Mutating a minibinder against a Bacteroidota phosphoglycolate phosphatase

The target is a phosphoglycolate phosphatase from Bacteroidota, or possibly one domain of it. The site is a surface patch formed by two helical stretches and the loops beside them.

Target sequence: MNFSNKKVIFWDFDGVIISSEEIRIYGFKEVLKDYPKKQVEQLLEFHKKNGGLSRYVKFRYFFEDVRGEEVSEPIINNLAMQFSKIMLDNLTSRELLIADTYNFISNQYQNFEMHIVSGSDEKELRELCSQLGLVNFFDLIYGSPTPKTSLVAQIILDKNYEPQDCVLIGDSINDYEAAKINGVDFIGFNNIHLKERGLSYIEGFE

Starting minibinder, 74 residues: NPSSDGPTGGARRRRQRIAKALILPARTIARALLKAVDARYARSGSADDQAERKRLRQEIYQLVVATRYYLLSL

Predicted structure:
């Protein structure tokens, strides 16, 4: 794998470090259980294609695009809070860690500057990382509502990195976009559609 | 190096090279702005001042992203 020429790794969290998709889907269904099932299924299709986007973007999509309704920030924030409560109740088992990824990170973190950049809520993300025993491997752990494109830009600027020294590892097209806009190399993982699109891709870390 | 795609292809490639070359100065300018913002609030313990520092830094990050989107689309 072409990590030997990199100094910095930006890690997506969901689908890369933890196997969380079923629990995230359950969370959307539970938070939106009083809405028509066909509309919730449209949101879930959007979620599956846009794993790197925040819950704030996804809840706004649900009301504005699926339901054709205006929606206030307080309503979106309340749904996001309910979603986070479900995540904190359900995403703390270490069995959810993707073993190949965890083994690479735990064995290699002293050889790279490692950061998490996630579409997940930042407060929730930091709590999950603490309970999963991940905090000591990462210098920065950043999440939503700040967009991932801005989080990567922030870290590069604040740490005075050269983008060519960085790589972003992610499982969604939204991760690719964040890397591309910042001039950072991208490696797809755990989503065959990224490989099928011709993006750089790995099957495992070894 | 210019492409051999023909006269119109060569001009387009030159414009694209110029656009990409401007991305680096934008990052340099952003770092200077971040440094100036931090210096402006360096001695303040005020919660309001630190909230404003963070807001200004976020604006600078977002401007960098927006600028890169624009330059890469040329």
């Amino acid at each position: 794998m072409n990590f030997s020429n990199k100094k910095v790794i930006f890690w997506d969290f969901d689908g890369v470090i933890i196997s969380s998709e079923e629990i995230r889907i359950y969370g959307f269904k539970e938070v939106l259980k009083d809405y028509p099932k066909k509309q919730v299924e449209q949101l879930l299709e959007f979620h599956k294609k846009n794993g790197g986007l925040s819950r704030y973007v996804k809840f706004r999509y649900f009301f504005e695009d699926v339901r054709g309704e205006e929606v206030s920030e307080p309503i979106i924030n309340n749904l996001a809070m309910q979603f986070s409560k479900i995540m904190l109740d359900n995403l703390t088992s270490r069995e959810l860690l993707i073993a190949d990824t965890y083994n690479f990170i735990s064995n290699q973190y002293q050889n790279f500057e490692m950061h998490i950049v996630s579409g997940s809520d930042e407060k929730e993300l930091r709590e999950l990382c603490s309970q999963l025993g991940l905090v000591n491997f990462f210098d920065l752990i950043y999440g939503s509502p700040t967009p991932k494109t801005s989080l990567v830009a922030q870290i590069i600027l604040d740490k005075n990195y050269e983008p060519q020294d960085c790589v972003l590892i992610g499982d969604s097209i939204n991760d690719y976009e964040a890397a591309k806009i910042n001039g950072v190399d991208f490696i797809g993982f755990n989503n065959i559609h990224l490989k099928e699109r011709g993006l750089s891709y790995i099957e495992g870390f070894e | 190096n210019p492409s051999s795609d023909g006269p119109t292809g060569g001009a387009r490639r030159r414009r694209q090279r110029i656009a990409k070359a401007l991305i680096l100065p934008a990052r340099t300018i952003a770092r200077a702005l971040l440094k100036a913002v931090d210096a402006r609030y360096a001695r303040s313990g005020s919660a309001d001042d630190q909230a404003e520092r963070k807001r200004l830094r976020q604006e600078i990050y977002q401007l960098v992203v927006a600028t890169r989107y624009y330059l890469l689309s040329l």

On the target, one helix contributes residues from Thr149 to Asp158, the adjoining segment adds Asn160 through Pro163, and another helix supplies Lys180, Ile181 and Asn182. All structures and effects described here are computed rather than measured, so real binding may differ.

Each step makes one mutation in the template, meaning the best design so far, and compares the two. The first template is the starting design, which has no reliable predicted position on the target.

Step 1 is p.Arg31Val, in binder helix 1, where the arginine has no assignable contacts. The predicted annotation is affinity-neutral, and the template stays. The valine variant cannot be placed reliably either, so trading a long, charged side chain for a small hydrophobic one reveals little about the interface.

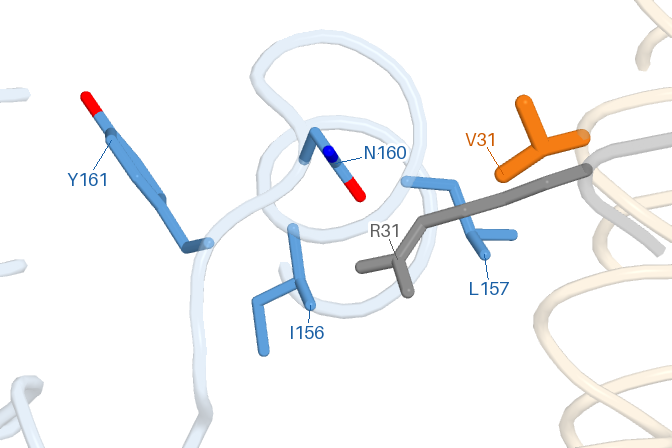
Binder mutation p.Arg31Val, with the old side chain in gray, the new one in orange, and target Ile156, Leu157, Asn160 and Tyr161 in blue. Throughout, dashed lines are the polar contacts of just the one model drawn; the description keeps to bonds found in a majority of the models.

Step 2 is p.Gln58Asn, in binder helix 2, where the glutamine's partners are likewise unknown. Compared with the template, it is predicted to reduce affinity and is dropped. Asparagine keeps the amide but shortens its reach by one carbon. With the binding position still uncertain, no particular contact explains the loss.

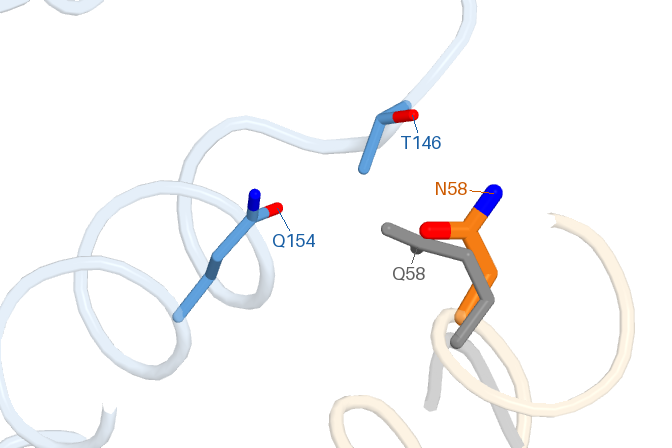
Binder mutation p.Gln58Asn, shown with target Thr146 and Gln154.

Step 3, p.Arg31Tyr, returns to the helix 1 arginine, still without known partners. This variant is annotated as affinity-lowering in the prediction and is set aside. Its placement remains unresolved. A bulky, rigid ring may be harder to accommodate than valine or a flexible arginine, though there are no contacts to support that reading.

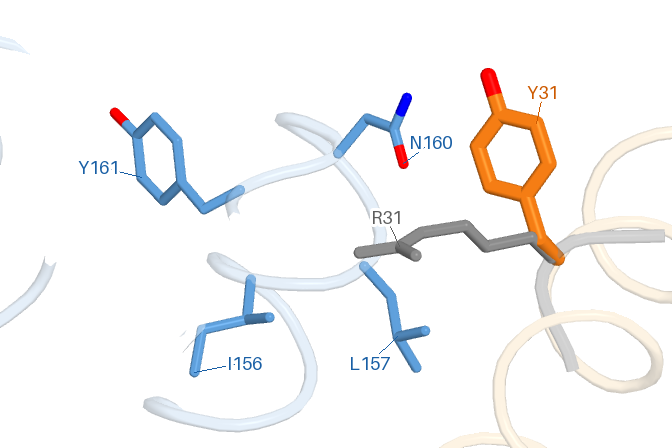
Close-up of p.Arg31Tyr with target Ile156, Leu157, Asn160 and Tyr161.

Step 4 is p.Tyr61Phe, which removes the hydroxyl from a helix 2 tyrosine whose contacts are undefined. Predicted affinity falls relative to the template, so the tyrosine stays. Phenylalanine keeps the ring and gives up side-chain hydrogen bonding, but the modelled complex is too uncertain to show whether that is the cause.

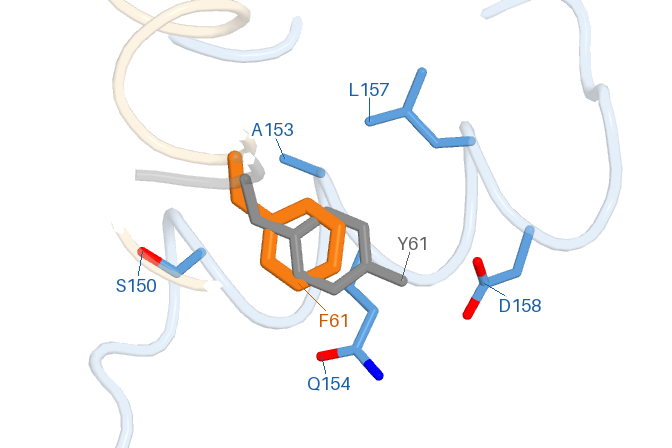
Binder mutation p.Tyr61Phe with target Ser150, Ala153, Gln154, Leu157 and Asp158.

Step 5, p.Arg57Ile, replaces a helix 2 arginine, also without assigned partners, with a branched hydrophobic residue. The computed annotation is affinity-reducing, and the mutation is discarded. No dependable interface appears. Losing the positive charge could matter, as could isoleucine's lower preference for helices.

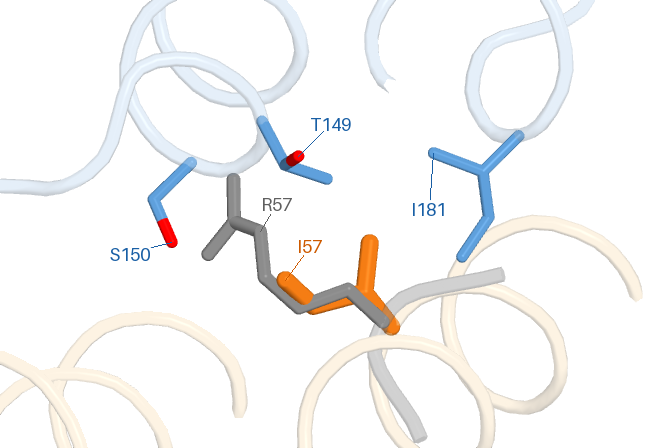
Close-up of p.Arg57Ile, with the old binder overlaid on the new pose and target Thr149, Ser150 and Ile181 drawn.

Step 6 is p.Tyr61Gln, exchanging the still unplaced helix 2 ring for a flexible polar amide. Against the template, it is predicted to weaken binding and is not kept. The variant has no settled position on the target, so contacts cannot account for the result.

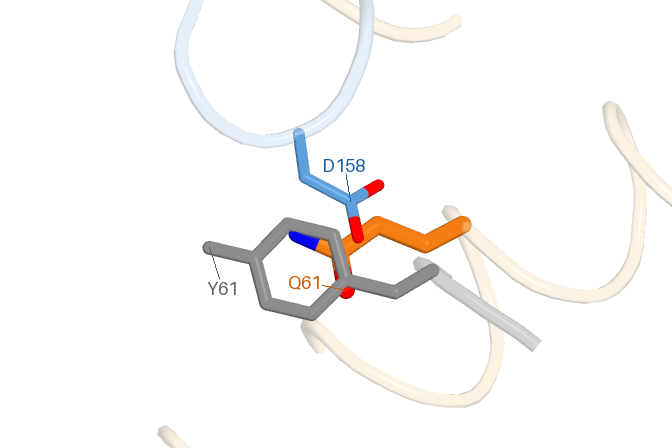
Close-up of p.Tyr61Gln and target Asp158, with the old binder superimposed on the new pose.

Step 7, p.Arg57Val, puts a smaller branched residue in place of the helix 2 arginine, whose partners remain undefined. The prediction marks this variant as affinity-lowering, and arginine is retained. Docking is again uncertain. Valine and isoleucine both remove the charge and branch close to the backbone, so either feature could underlie their shared result.

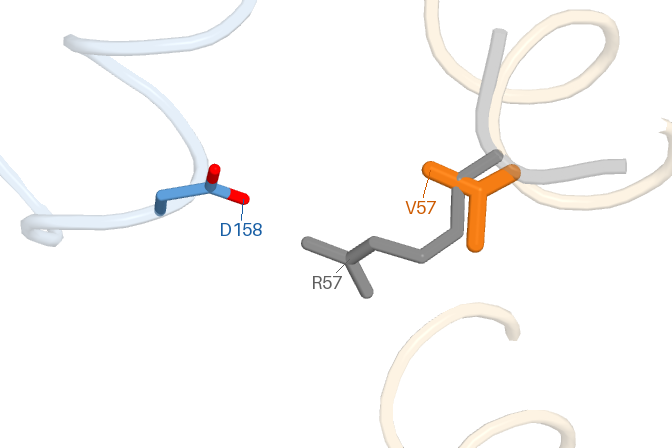
Binder mutation p.Arg57Val, shown with target Asp158.

Step 8 is p.Tyr69Ile, near the end of helix 2, where the tyrosine has no established contacts. For this variant, predicted affinity rises, and it becomes the template. The binder now takes a well-defined position, with its Ile69 resting against target Ile181. A compact aliphatic side chain probably fits that hydrophobic spot better than a large ring with a polar tip.

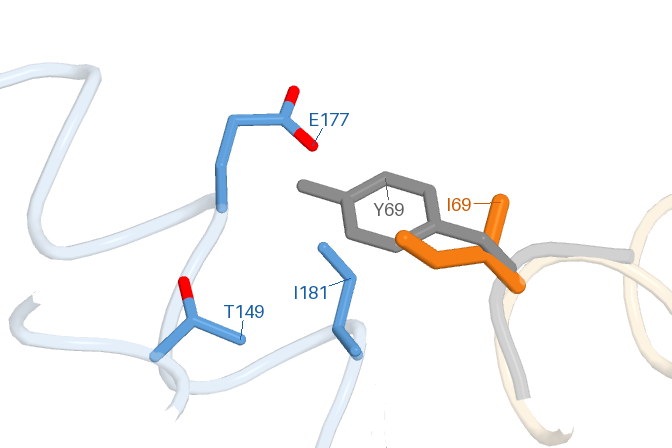
Close-up of p.Tyr69Ile with target Thr149, Glu177 and Ile181.

Step 9 is p.Val65Glu, one turn back along helix 2, where the valine sits against target Thr149 and Ser150. The predicted annotation is strongly affinity-reducing, so valine stays. The binder loses its defined placement altogether. Although those target residues are polar, a close fit against them probably leaves too little room or water for a longer, charged side chain.

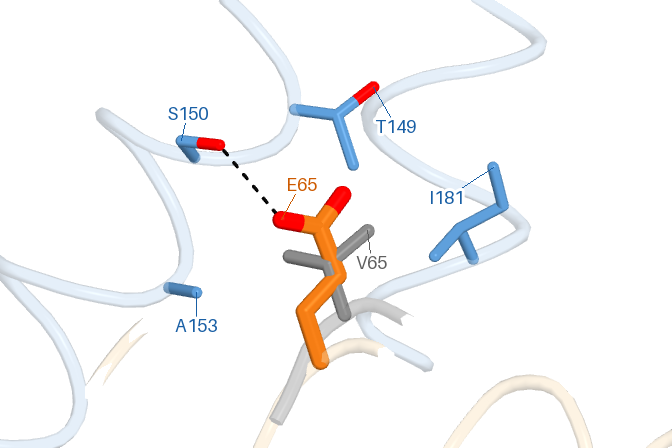
Binder mutation p.Val65Glu with target Thr149, Ser150, Ala153 and Ile181.

Step 10, p.Val64Tyr, changes the neighboring helix 2 valine, which touches target Leu157. Compared with the template, it is predicted to enhance affinity greatly, and it is carried forward with p.Tyr69Ile. Tyr64 lies against both Ala153 and Leu157 of the target, and binder Leu72 gains contact with target Ile181. Alanine's small side chain plausibly leaves space that a ring can fill and valine cannot reach. The added contact farther along suggests that the helix as a whole also seats better.

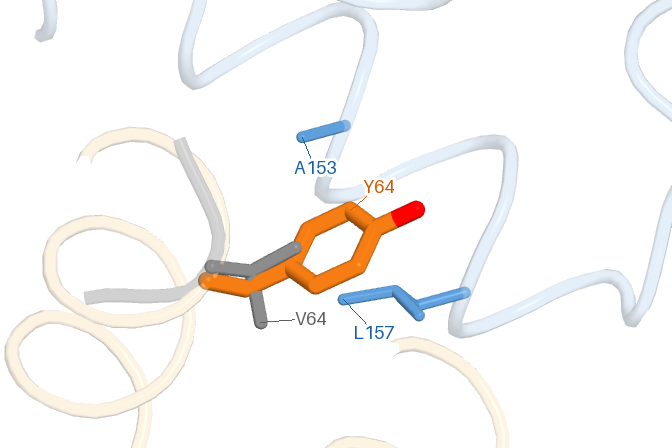
Close-up of p.Val64Tyr with target Ala153 and Leu157.

Step 11 is p.Arg31Leu. In this template, the helix 1 arginine leans on target Asn160 and hydrogen-bonds to it. The variant is annotated as affinity-preserving in the prediction, and the template is unchanged. Leu31 contacts target Leu157 instead, while binder Ala30 loses its contact there. Binder Arg27 gives up a salt bridge to target Glu162 and contact with Pro163, but gains hydrogen bonds to target Asn160 and the Tyr161 backbone. The gains and losses appear to cancel.

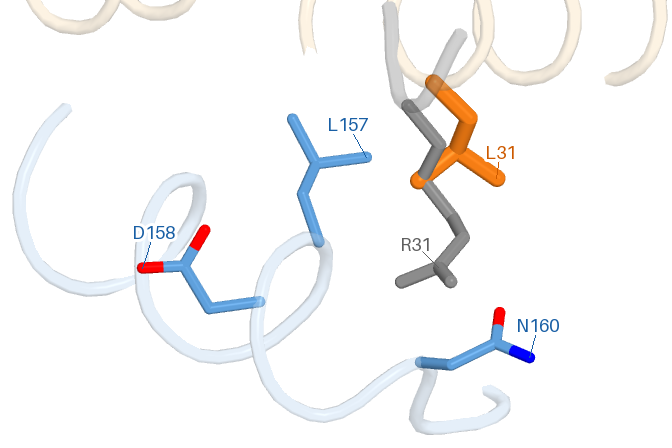
Binder mutation p.Arg31Leu with target Leu157, Asp158 and Asn160.

Step 12 is p.Val65Asn, at the helix 2 valine that now rests on target Thr149. Predicted affinity falls sharply relative to the template, and the mutation is dropped. The binder can no longer be placed with confidence. Asparagine is uncharged and close to valine in size, so charge and length alone are unlikely to explain both this and the glutamate result. The position seems to need a nonpolar surface.

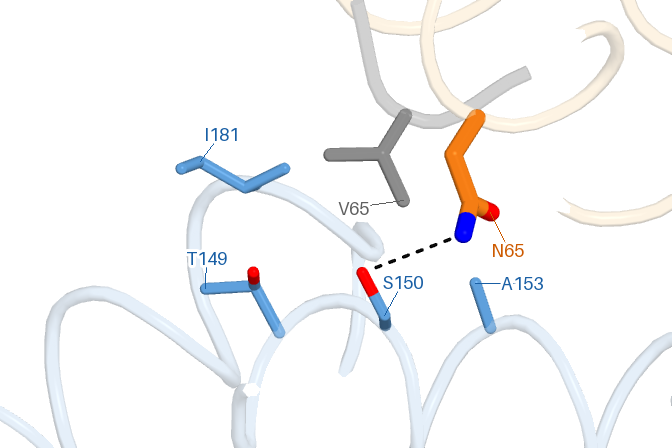
Close-up of p.Val65Asn with target Thr149, Ser150, Ala153 and Ile181.

Step 13, p.Arg31Lys, keeps the positive charge of the helix 1 arginine that hydrogen-bonds to target Asn160. The computed annotation is affinity-neutral, so arginine remains. Lys31 also hydrogen-bonds to Asn160 and lies against target Leu157. A flexible carbon chain ending in a hydrogen-bond donor apparently does much the same job in either form.

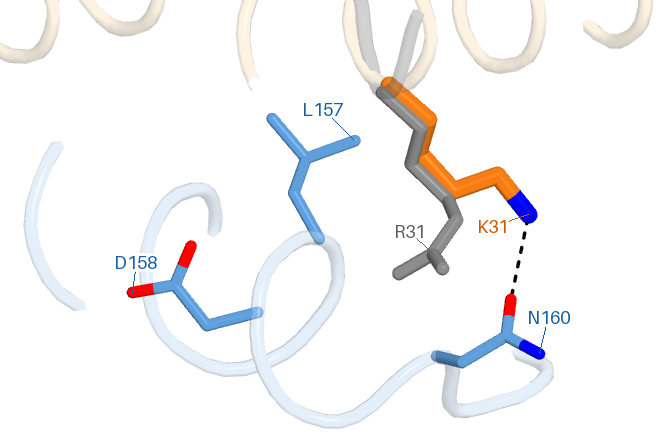
Binder mutation p.Arg31Lys with target Leu157, Asp158 and Asn160.

Step 14 is p.Tyr61Val. This helix 2 tyrosine now spans target Gln154, Leu157 and Asp158, with a hydrogen bond to Asp158. The mutation is predicted to enhance affinity over the template and is carried forward. Val61 gives up that bond and settles against target Ser150 and Gln154. With binder Tyr64 already covering Leu157, a compact side chain may let the helices fit together more comfortably. Phenylalanine and glutamine, both predicted to weaken binding, are larger than valine, but they were tried in the starting design, so the comparison is indirect.

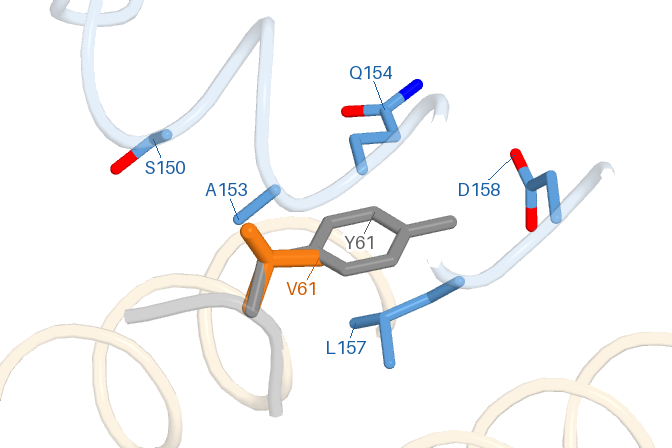
Close-up of p.Tyr61Val with target Ser150, Ala153, Gln154, Leu157 and Asp158.

Step 15 is p.Arg31Thr. In the updated template, the helix 1 arginine touches target Leu157 and Asn160 and hydrogen-bonds to the Leu157 backbone. The prediction marks the variant as affinity-preserving, and the template stands. Thr31 only grazes Leu157, and binder Ala30 loses contact with it. Binder Arg27 again leaves target Glu162 and Pro163 for hydrogen bonds to Asn160 and the Tyr161 backbone. That rearrangement may compensate for the shorter side chain.

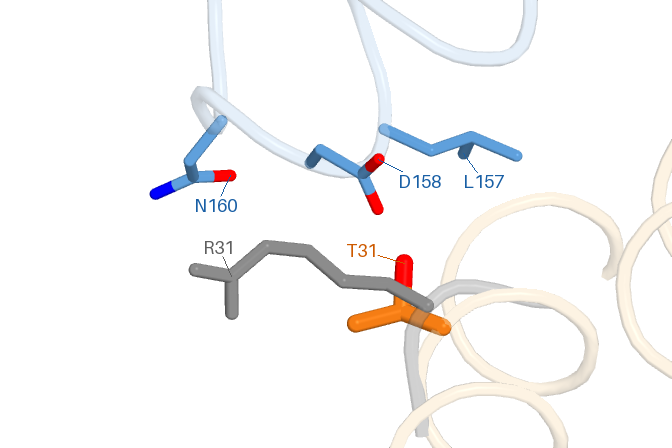
Binder mutation p.Arg31Thr with target Leu157, Asp158 and Asn160.

Step 16, p.Ala30Lys, changes a helix 1 alanine that sits against target Leu157. For this variant, predicted affinity drops steeply, and alanine is kept. No reliable binding position survives. Other variants lose the alanine's contact at little apparent cost, so the likelier problem is forcing a long, charged side chain into a tight hydrophobic space.

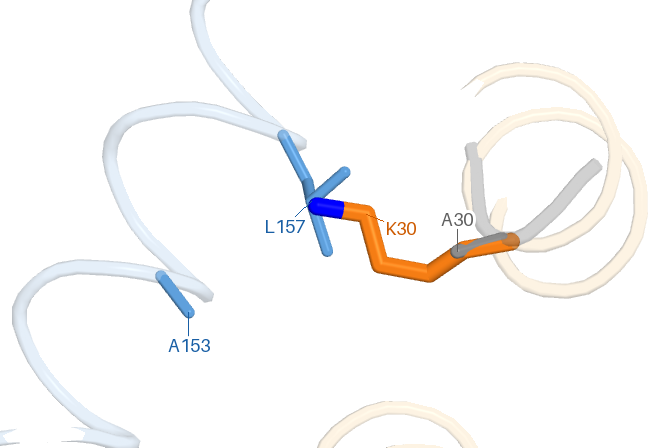
Close-up of p.Ala30Lys, with the variant overlaid on the earlier design's pose and target Ala153 and Leu157 drawn.

Step 17 is p.Leu34Asp, one turn farther along helix 1, where the leucine also contacts target Leu157. The predicted annotation is strongly affinity-reducing, and the mutation is discarded. Asp34 loses the hydrophobic contact and brings its negative charge close to target Asp158. Repulsion and lost packing probably both contribute, and aspartate is also a poor helix former.

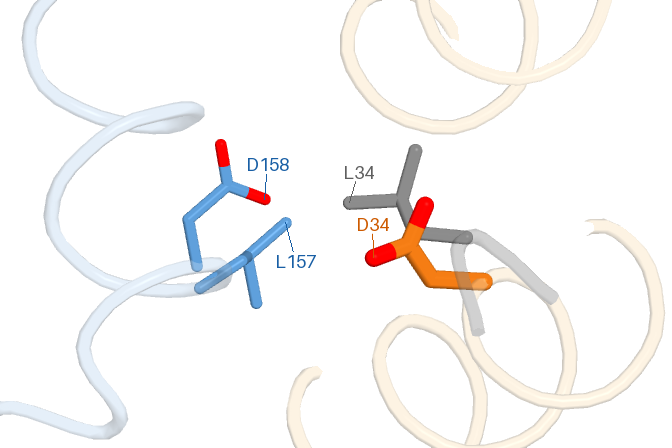
Binder mutation p.Leu34Asp with target Leu157 and Asp158.

The best design overall is the template from step 14, which combines p.Tyr61Val, p.Val64Tyr and p.Tyr69Ile. It is predicted to bind far better than the start, and its interface is modelled with confidence.

Final sequence: NPSSDGPTGGARRRRQRIAKALILPARTIARALLKAVDARYARSGSADDQAERKRLRQEIVQLYVATRIYLLSL

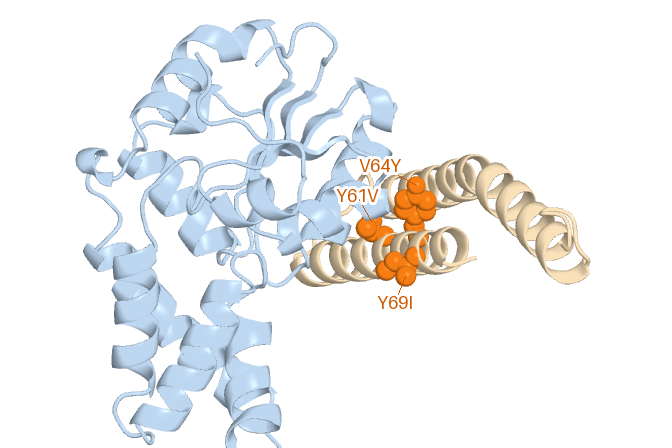
The final complex, with the target in pale blue, the binder in pale orange, and side chains that differ from the start as orange spheres.

The predictions favor a binder that covers target Leu157 and Ile181 with nonpolar side chains of suitable size. Around Leu157, that means a small residue at binder position 30, a hydrophobic one such as leucine at 34, and a tyrosine at 64 that also reaches target Ala153. At Ile181, isoleucine is favored over tyrosine at binder position 69, with Leu72 alongside. Valines at binder positions 61 and 65 suit the surface formed by target Thr149, Ser150 and Gln154, even at the cost of a hydrogen bond at 61.

Polar contacts surround this core. Binder Arg27 and Arg57 form salt bridges with target Glu162 and Asp158, respectively, while binder Arg68 lies along target Ile181 and Asn182 and hydrogen-bonds to the Ile181 backbone. Positions 27, 68 and 72 are never mutated, so their roles rest on modelled contacts alone. Binder position 31 is permissive despite its contacts, accepting valine, leucine, lysine or threonine in the templates tried, though tyrosine is disfavored in the starting design.

Above all, the predictions argue against polar or charged residues at binder position 65, a long, charged one at 30, and an acid at 34 beside target Asp158. With less structural support, they also favor keeping Arg57 over a branched hydrophobic residue and Gln58 over the shorter asparagine.